# Mutating a minibinder against a peptidyl-prolyl isomerase

The target is a peptidyl-prolyl cis-trans isomerase, an enzyme that speeds rotation about the peptide bond preceding proline.

Target sequence: MPQESAPAPQEPQKPGSVSEVLGDRKPPKIEKPAGDPPAELKIEDEIVGEGAEAKAGDVLTVHYSGVAWSTGEEFDSSWPREPFQFVLGRGMVIEGWDEGLLGMKVGGRRRIIIPPQLGYGPAGAGDAIGPNETLIFVCDLVAAQPM

Starting binder, 72 residues: MKEELEEIFKKGEFPEEAQEIVKFMVSMGYEFEAAEIEYDDEIKYAIKLFKEGYPAIYIFKDGDDFKFLPLI

Here is the predicted structure of the unmutated complex.
Amino acid sequence: MPQESAPAPQEPQKPGSVSEVLGDRKPPKIEKPAGDPPAELKIEDEIVGEGAEAKAGDVLTVHYSGVAWSTGEEFDSSWPREPFQFVLGRGMVIEGWDEGLLGMKVGGRRRIIIPPQLGYGPAGAGDAIGPNETLIFVCDLVAAQPM
Amino acid sequence: MKEELEEIFKKGEFPEEAQEIVKFMVSMGYEFEAAEIEYDDEIKYAIKLFKEGYPAIYIFKDGDDFKFLPLI
Repeated sequence: MPQESAPAPQEPQKPGSVSEVLGDRKPPKIEKPAGDPPAELKIEDEIVGEGAEAKAGDVLTVHYSGVAWSTGEEFDSSWPREPFQFVLGRGMVIEGWDEGLLGMKVGGRRRIIIPPQLGYGPAGAGDAIGPNETLIFVCDLVAAQPM
Repeated sequence: MKEELEEIFKKGEFPEEAQEIVKFMVSMGYEFEAAEIEYDDEIKYAIKLFKEGYPAIYIFKDGDDFKFLPLI
């Protein structure tokens, strides 16, 4: 009989749960913007995290809310569901995320204002995002780990 | 399941990094299936990755590299 193999070399450690990392943090409130959107990517840390710094190639676990600049209306949010996971810097997300989330620290909250050329451009995205739309995302970084 | 995914990787000639990312996504609970999509007026052989509650993600070979669609 083949010998039962040892468990895969997996760490019992897992990304901290949302509550362990973010505490009782609430979904962000994103106010309707005024005036013209910035022409270039704008990054503002609303809360600076104390954990690991996100690097290209890391798997990020992120809660987010996204608002269209032109309407002030939320087009998507992960807060009613599980955080979103992706590999940073591989084009799995819009360019504004790949650029805007670099260097963010776990536990933080970052506001990123993404011009259309780093978002969905002139094509937009389905019914939710029109052409040449500037996007406001507020992202909470739950985990950043090598793949 | 592993055999199915390896056959898809061969058929689509996916580069090694793309294979690693797909395997990682599957390990996180994503399901997969082969798909054909239209991109830049060409039909691409792609892998559709999907998980309940998340938008589907497609990955396909692009030259010696790879691309994902659609994205956040």

The site combines strand residues (V59, Y64, F84 to V87, F137), helical W97 and Y120, and loop residues (R81 to P83, R90 to I94, M147). Every structure and binding effect here is computed from models, and none is measured.

In the starting complex, the binder's second helix lays E17, I21, F24, M25 and M28 against the target. Binder Y54 reaches in from a loop, F68 from the fourth strand, and L71 and I72 from the chain's end. Each variant mutates the binder and is compared with the template, the best design so far, which is initially the starting binder.

## E to R at position 17, M to A at 28, Y to P at 54, F to L at 68

Predicted binding is greatly reduced, and the model cannot place the variant reliably. In the template, binder E17 forms a salt bridge with target R90, so arginine would bring like charges together. The other mutations shrink side chains that meet target Q85, F84 and M92, and any could contribute.

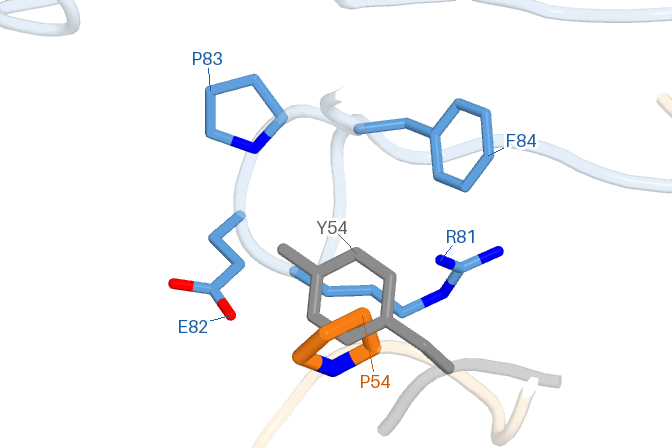
Y to P at position 54 near target R81 to F84, with the old side chain gray, the new one orange and target residues blue. Only one of the repeated predictions is pictured each time, with dashes for its possible hydrogen bonds; the text goes by what most predictions agree on, which may be fewer bonds.

## F to L at position 9, Y to Q at 54, I to M at 57

Predicted binding is essentially unchanged, and the template stays. Like tyrosine, binder Q54 hydrogen-bonds to the backbone of target P83 and rests against F84, suggesting that the ring is dispensable. Binder M57, in the third strand, gains contact with target F84 and M92, while position 9, in the first helix, stays off the interface.

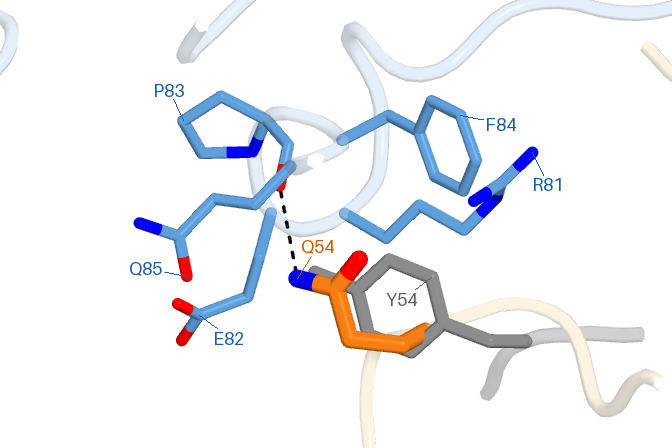
Y to Q at position 54, beside target R81 to Q85.

## F to Y at position 50, E to D at 52, K to E at 67, L to E at 71

This variant comes out behind in the prediction. Only position 71 had a steady contact, a backbone hydrogen bond to target Y120, and it disappears. Neighboring binder I72 also loses target Y64, F84 and W97. A negative charge here may unsettle the tail, although the other mutations could act through the fold.

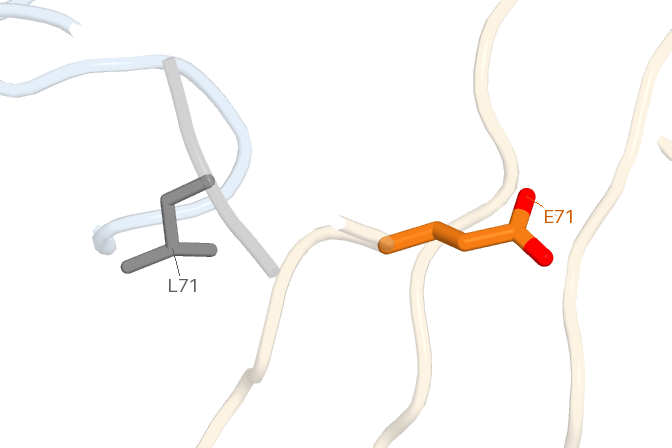
L to E at position 71, with the old binder laid onto the new pose and no target residue close enough to draw.

## Y to F at position 30, F to I at 66, F to H at 68

The calculation strongly disfavors this combination and yields no dependable complex. Binder Y30, in a loop, and F66, in the fourth strand, only graze the target, whereas F68 lies against target G91 and M92. Polar histidine may cover that patch less well.

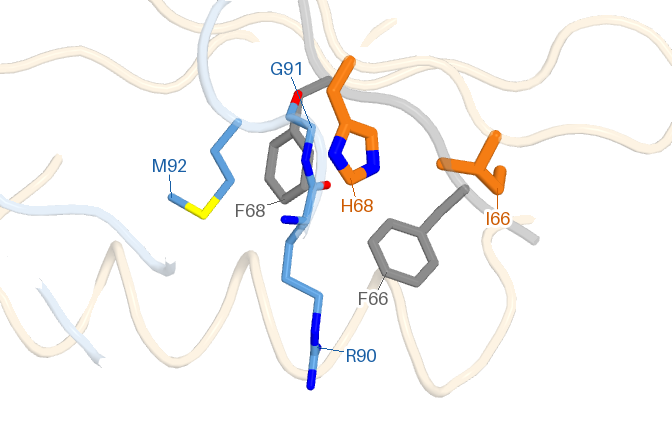
F to H at position 68 and F to I at 66, near target R90, G91 and M92.

## E to T at position 17, I to L at 21, L to P at 71

The variant is predicted to bind much worse, with no trustworthy pose. Threonine cannot keep the salt bridge to target R90, and leucine reshapes the side chain that meets target R90 and M147. Proline also restricts the tail's backbone and removes an amide hydrogen.

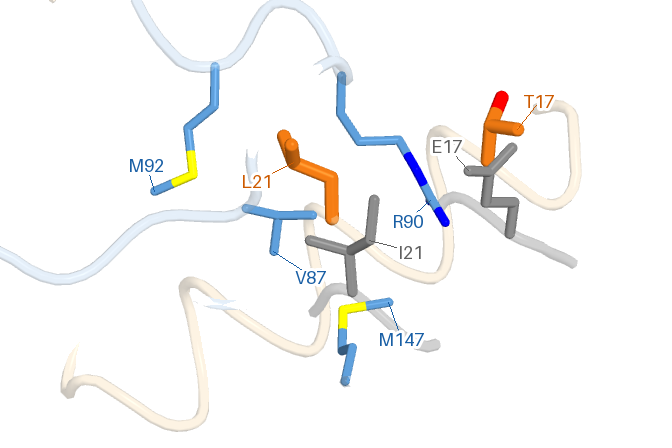
I to L at position 21 and E to T at 17, near target V87, R90, M92 and M147.

## I to M at position 21, F to H at 24, L to I at 71

This variant is inferior by the score, and its placement is uncertain. Binder F24 normally covers target V59 and M147, nonpolar partners that may suit histidine poorly. The other two mutations stay hydrophobic but change shape, so they remain possible causes.

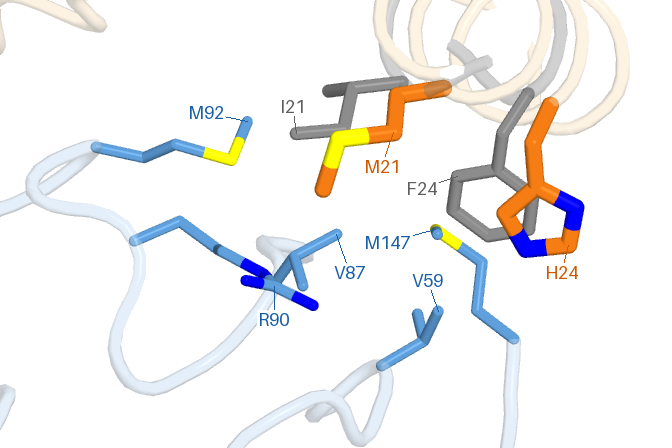
I to M at position 21 and F to H at 24, near target V59, V87, R90, M92 and M147.

## E to H at position 17, M to R at 25, F to L at 68, L to I at 71

Predicted binding falls steeply, and no convincing pose emerges. In the template, binder M25 and F68 both press on target M92. Arginine would put a charge against that nonpolar side chain and leucine would offer less surface, while histidine gives up the charge pairing with target R90.

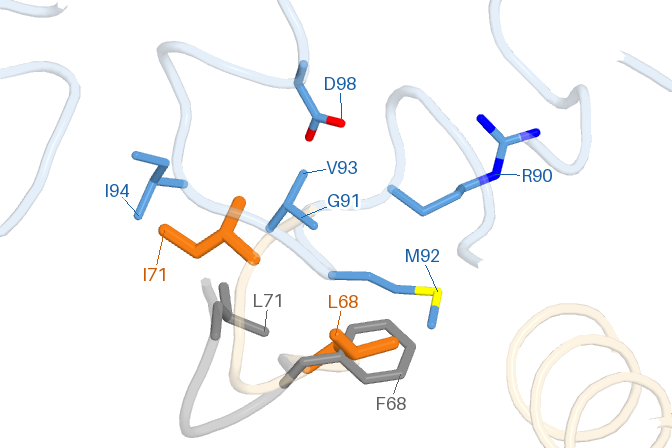
L to I at position 71 and F to L at 68, with the variant laid onto the earlier design's pose near target R90 to I94 and D98.

## F to Q at position 24, M to K at 25, G to E at 53, I to L at 72

The variant comes out far behind in the prediction, without a reliable complex. Two hydrophobic helix contacts turn polar, and a loop glycine near target R81 gains a side chain. Binder I72 normally nestles among target Y64, F84, W97 and F137, but whether leucine alone would fit is unresolved.

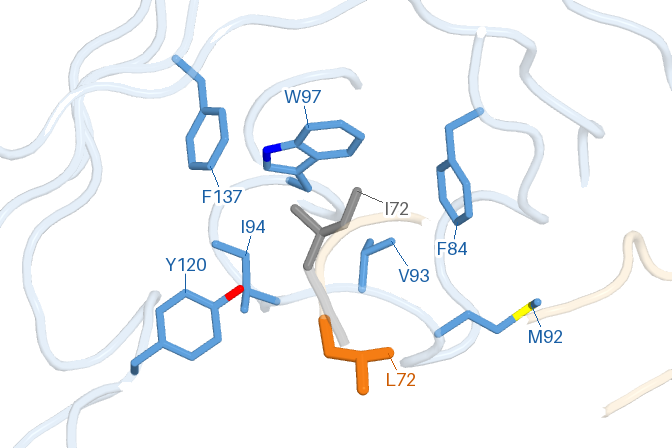
I to L at position 72, among target F84, M92, V93, I94, W97, Y120 and F137.

## E to L at position 17, M to R at 25, F to M at 66, F to V at 68

Here the calculation is strongly unfavorable and leaves the binder's position unsettled. Leucine cannot pair with the charge of target R90. Arginine and the small valine plausibly weaken the hydrophobic cover over target M92.

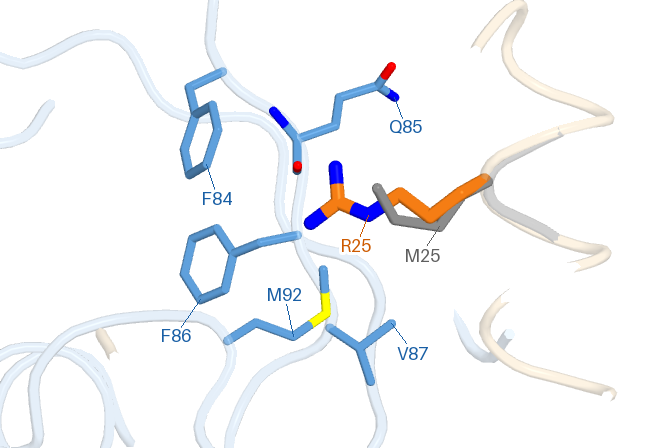
M to R at position 25, with the variant laid onto the earlier design's pose near target F84 to V87 and M92.

## F to L at position 24, Y to N at 54, F to Y at 68, L to I at 71

Predicted binding is reduced. Binder L24 keeps target V59 and M147, but N54 hydrogen-bonds to target R81 instead of P83, perhaps because it is shorter. Binder Y68 keeps target M92 yet loses G91, and I71 only brushes target Y120. A new salt bridge from binder K51 to target E82 apparently does not compensate.

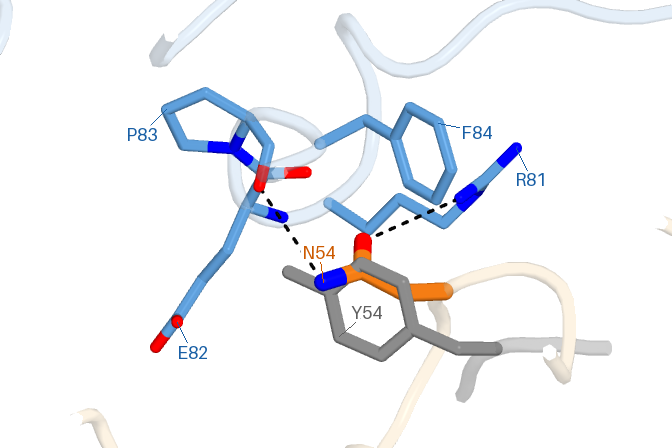
Y to N at position 54, beside target R81 to F84.

## G to I at position 53, Y to L at 54, I to K at 72

The calculation disfavors this variant. Binder I53 has no steady contact, and L54, lacking a polar tip, loses the hydrogen bond to target P83. Binder K72 keeps a backbone bond to target Y120 but loses the one to I94, along with all the aromatic packing. Burying a charge among those rings is probably costly.

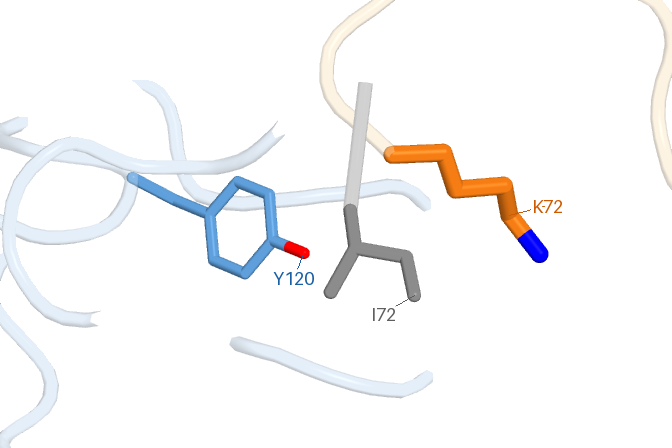
I to K at position 72 near target Y120, with the old binder laid onto the new pose.

## Y to F at position 39, I to L at 57, L to S at 71

The score is about level, so the template is retained. Binder L57 gains target M92, while position 39, in the first strand, makes no steady contact. Binder S71 trades the bond to target Y120 for a backbone bond to M92 and contact with F84. Position 71 therefore seems not to need a large hydrophobic side chain.

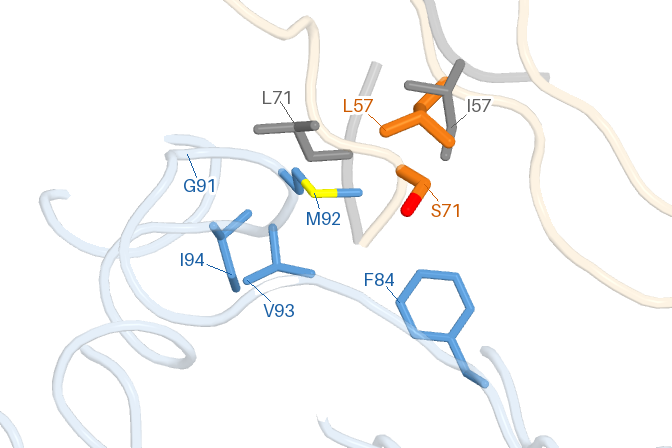
L to S at position 71 and I to L at 57, near target F84 and G91 to I94.

## I to F at position 21, M to H at 25, F to L at 68

Much worse binding is predicted, and the model finds no secure arrangement. Phenylalanine may crowd target R90 and M147, while the other mutations alter the side chains covering target M92. Binder E17 is intact, so keeping it is not sufficient.

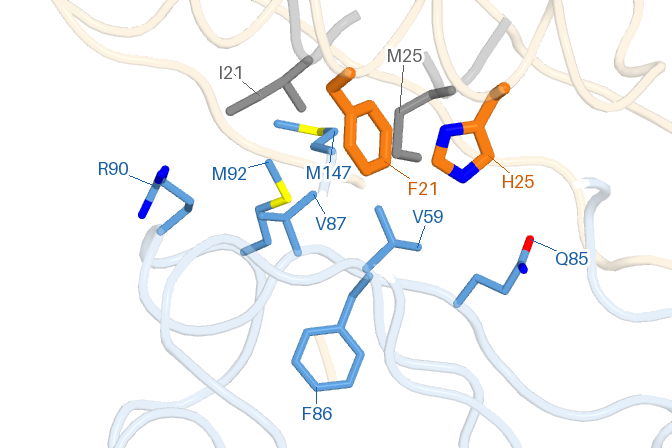
I to F at position 21 and M to H at 25, near target V59, Q85 to V87, R90, M92 and M147.

## E to Y at position 17, F to H at 68, L to V at 71

This combination falls behind in the prediction, with its pose in doubt. It removes the acid facing target R90, puts a polar ring by target G91 and M92, and shortens a tail side chain. These effects cannot be separated.

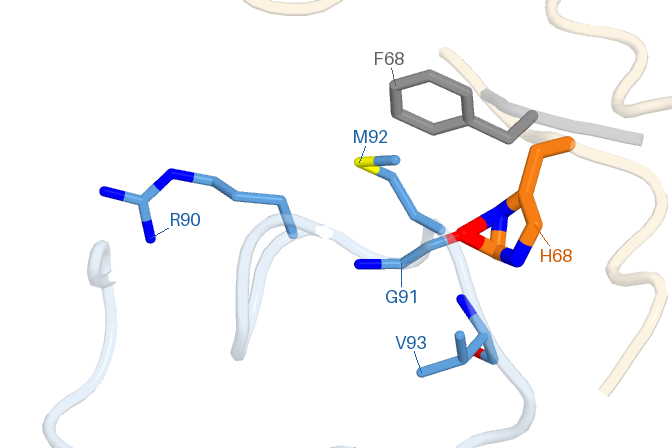
F to H at position 68, beside target R90 to V93.

## E to Q at position 17, Y to I at 54, I to V at 72

By the score, this variant is inferior. Neutral binder Q17 only skims target R90, and I54 loses steady contact altogether. Binder V72 keeps target F84, W97 and the backbone bond to I94, but loses Y64, F137 and the bond to Y120. One carbon shorter than isoleucine, it appears to underfill the pocket.

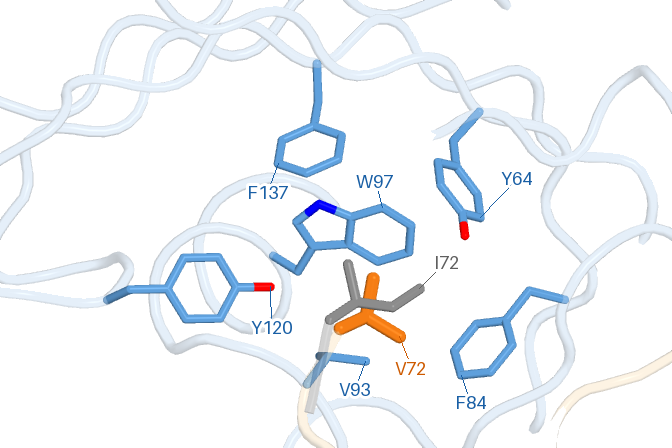
I to V at position 72, among target Y64, F84, V93, W97, Y120 and F137.

## E to Y at position 17, Y to R at 30, Y to H at 54, F to Y at 66

Predicted binding is sharply reduced, and no credible complex forms in the model. The acid that paired with target R90 is gone, and histidine may not reproduce the bond to target P83. Positions 30 and 66 have little target contact, but could affect the binder's own packing.

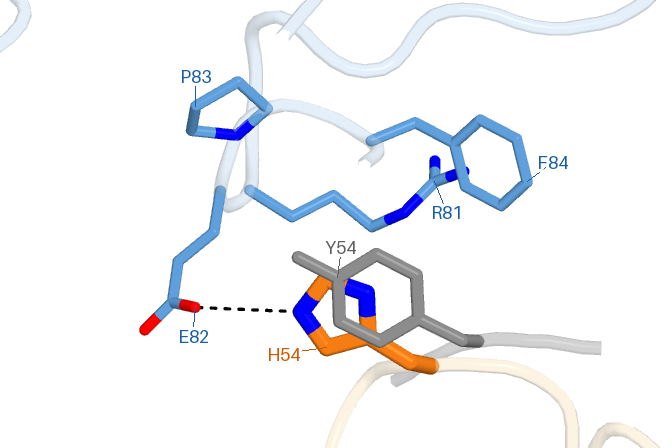
Y to H at position 54, beside target R81 to F84.

## F to V at position 24, M to L at 28, Y to Q at 54, L to K at 71

Predicted binding is greatly improved, and this variant becomes the template, with all four mutations carried forward. Binder V24 keeps target M147 but loses V59, L28 keeps target Q85, and Q54 keeps the bond to target P83 without packing on F84.

Binder K71 retains the backbone bond to target Y120 and adds contact with V93 and I94. Lysine's long hydrocarbon stem can lie on such residues while its charge stays exposed. That may contribute, but no variant isolates it.

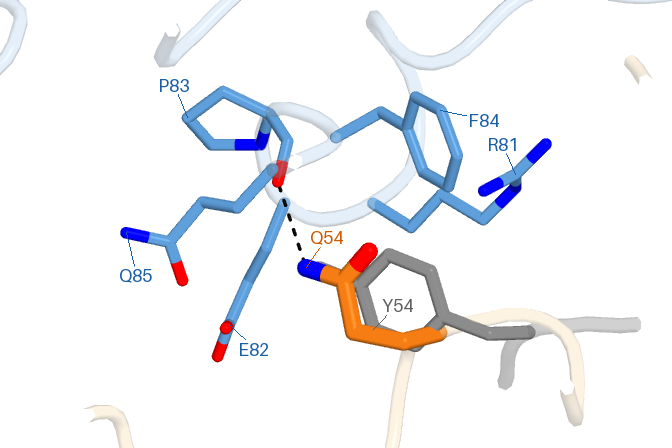
Y to Q at position 54, beside target R81 to Q85.

## K to F at position 23, I to M at 57, P to N at 70

The calculation favors this variant over the new template, and all three mutations are kept. Binder M57 settles against target M92, which isoleucine only grazed, and binder I21 now reaches M92 too. Helical F23 and loop residue N70 make no steady target contact, and binder I72 loses its bond to target Y120.

Fuller enclosure of target M92 may explain the gain. However, M57 also appeared in a variant with unchanged predicted binding, so it cannot take sole credit.

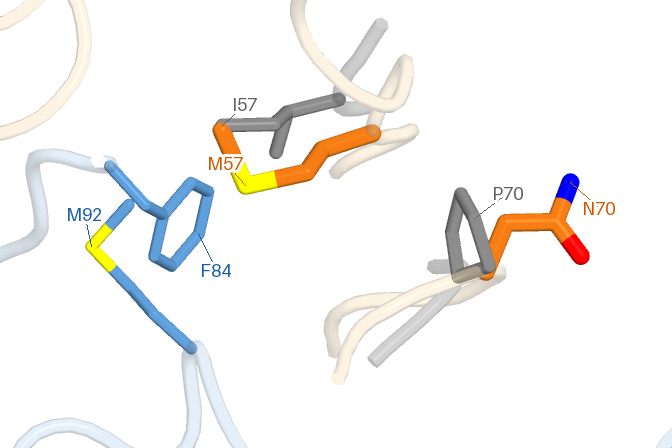
P to N at position 70 and I to M at 57, near target F84 and M92.

## What this target wants from a binder

The best design overall is that last variant, predicted to bind far better than the start through a confidently modelled interface.

Final binder: MKEELEEIFKKGEFPEEAQEIVFVMVSLGYEFEAAEIEYDDEIKYAIKLFKEGQPAMYIFKDGDDFKFLNKI

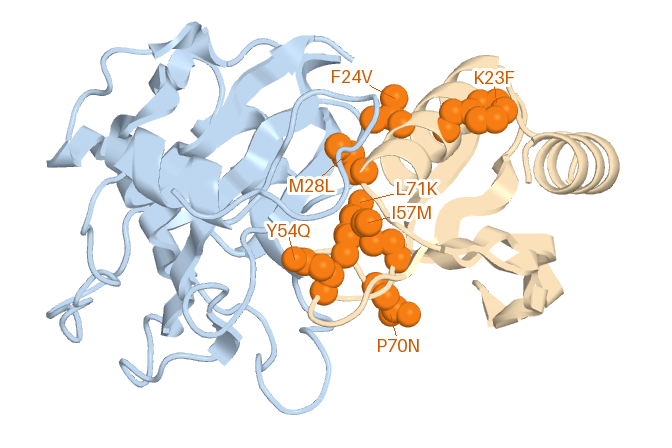
The final complex, with the target pale blue, the binder pale orange and side chains that differ from the start as orange spheres.

The predictions favor isoleucine at binder position 72, filling the pocket of target Y64, F84, W97 and F137 while its backbone bonds to I94. They also favor a hydrophobic cluster of binder I21, M25, M57 and F68 around target M92, with binder E17 alongside to pair with target R90.

At binder position 54, glutamine or tyrosine supplies a polar group that reaches the backbone of target P83. Positions 24 and 28 accept modest nonpolar side chains, valine against target M147 and leucine against Q85. Position 71 tolerates serine and holds lysine in the best design, where its backbone bonds to target Y120.

The predictions argue against removing the acid at binder position 17, replacing I21 or F68, putting polar or charged groups at 24 or 25, using nonpolar residues at 54, placing glutamate or proline at 71, and shrinking or charging 72. Because every variant combines several mutations, these preferences are inferences from the overall pattern.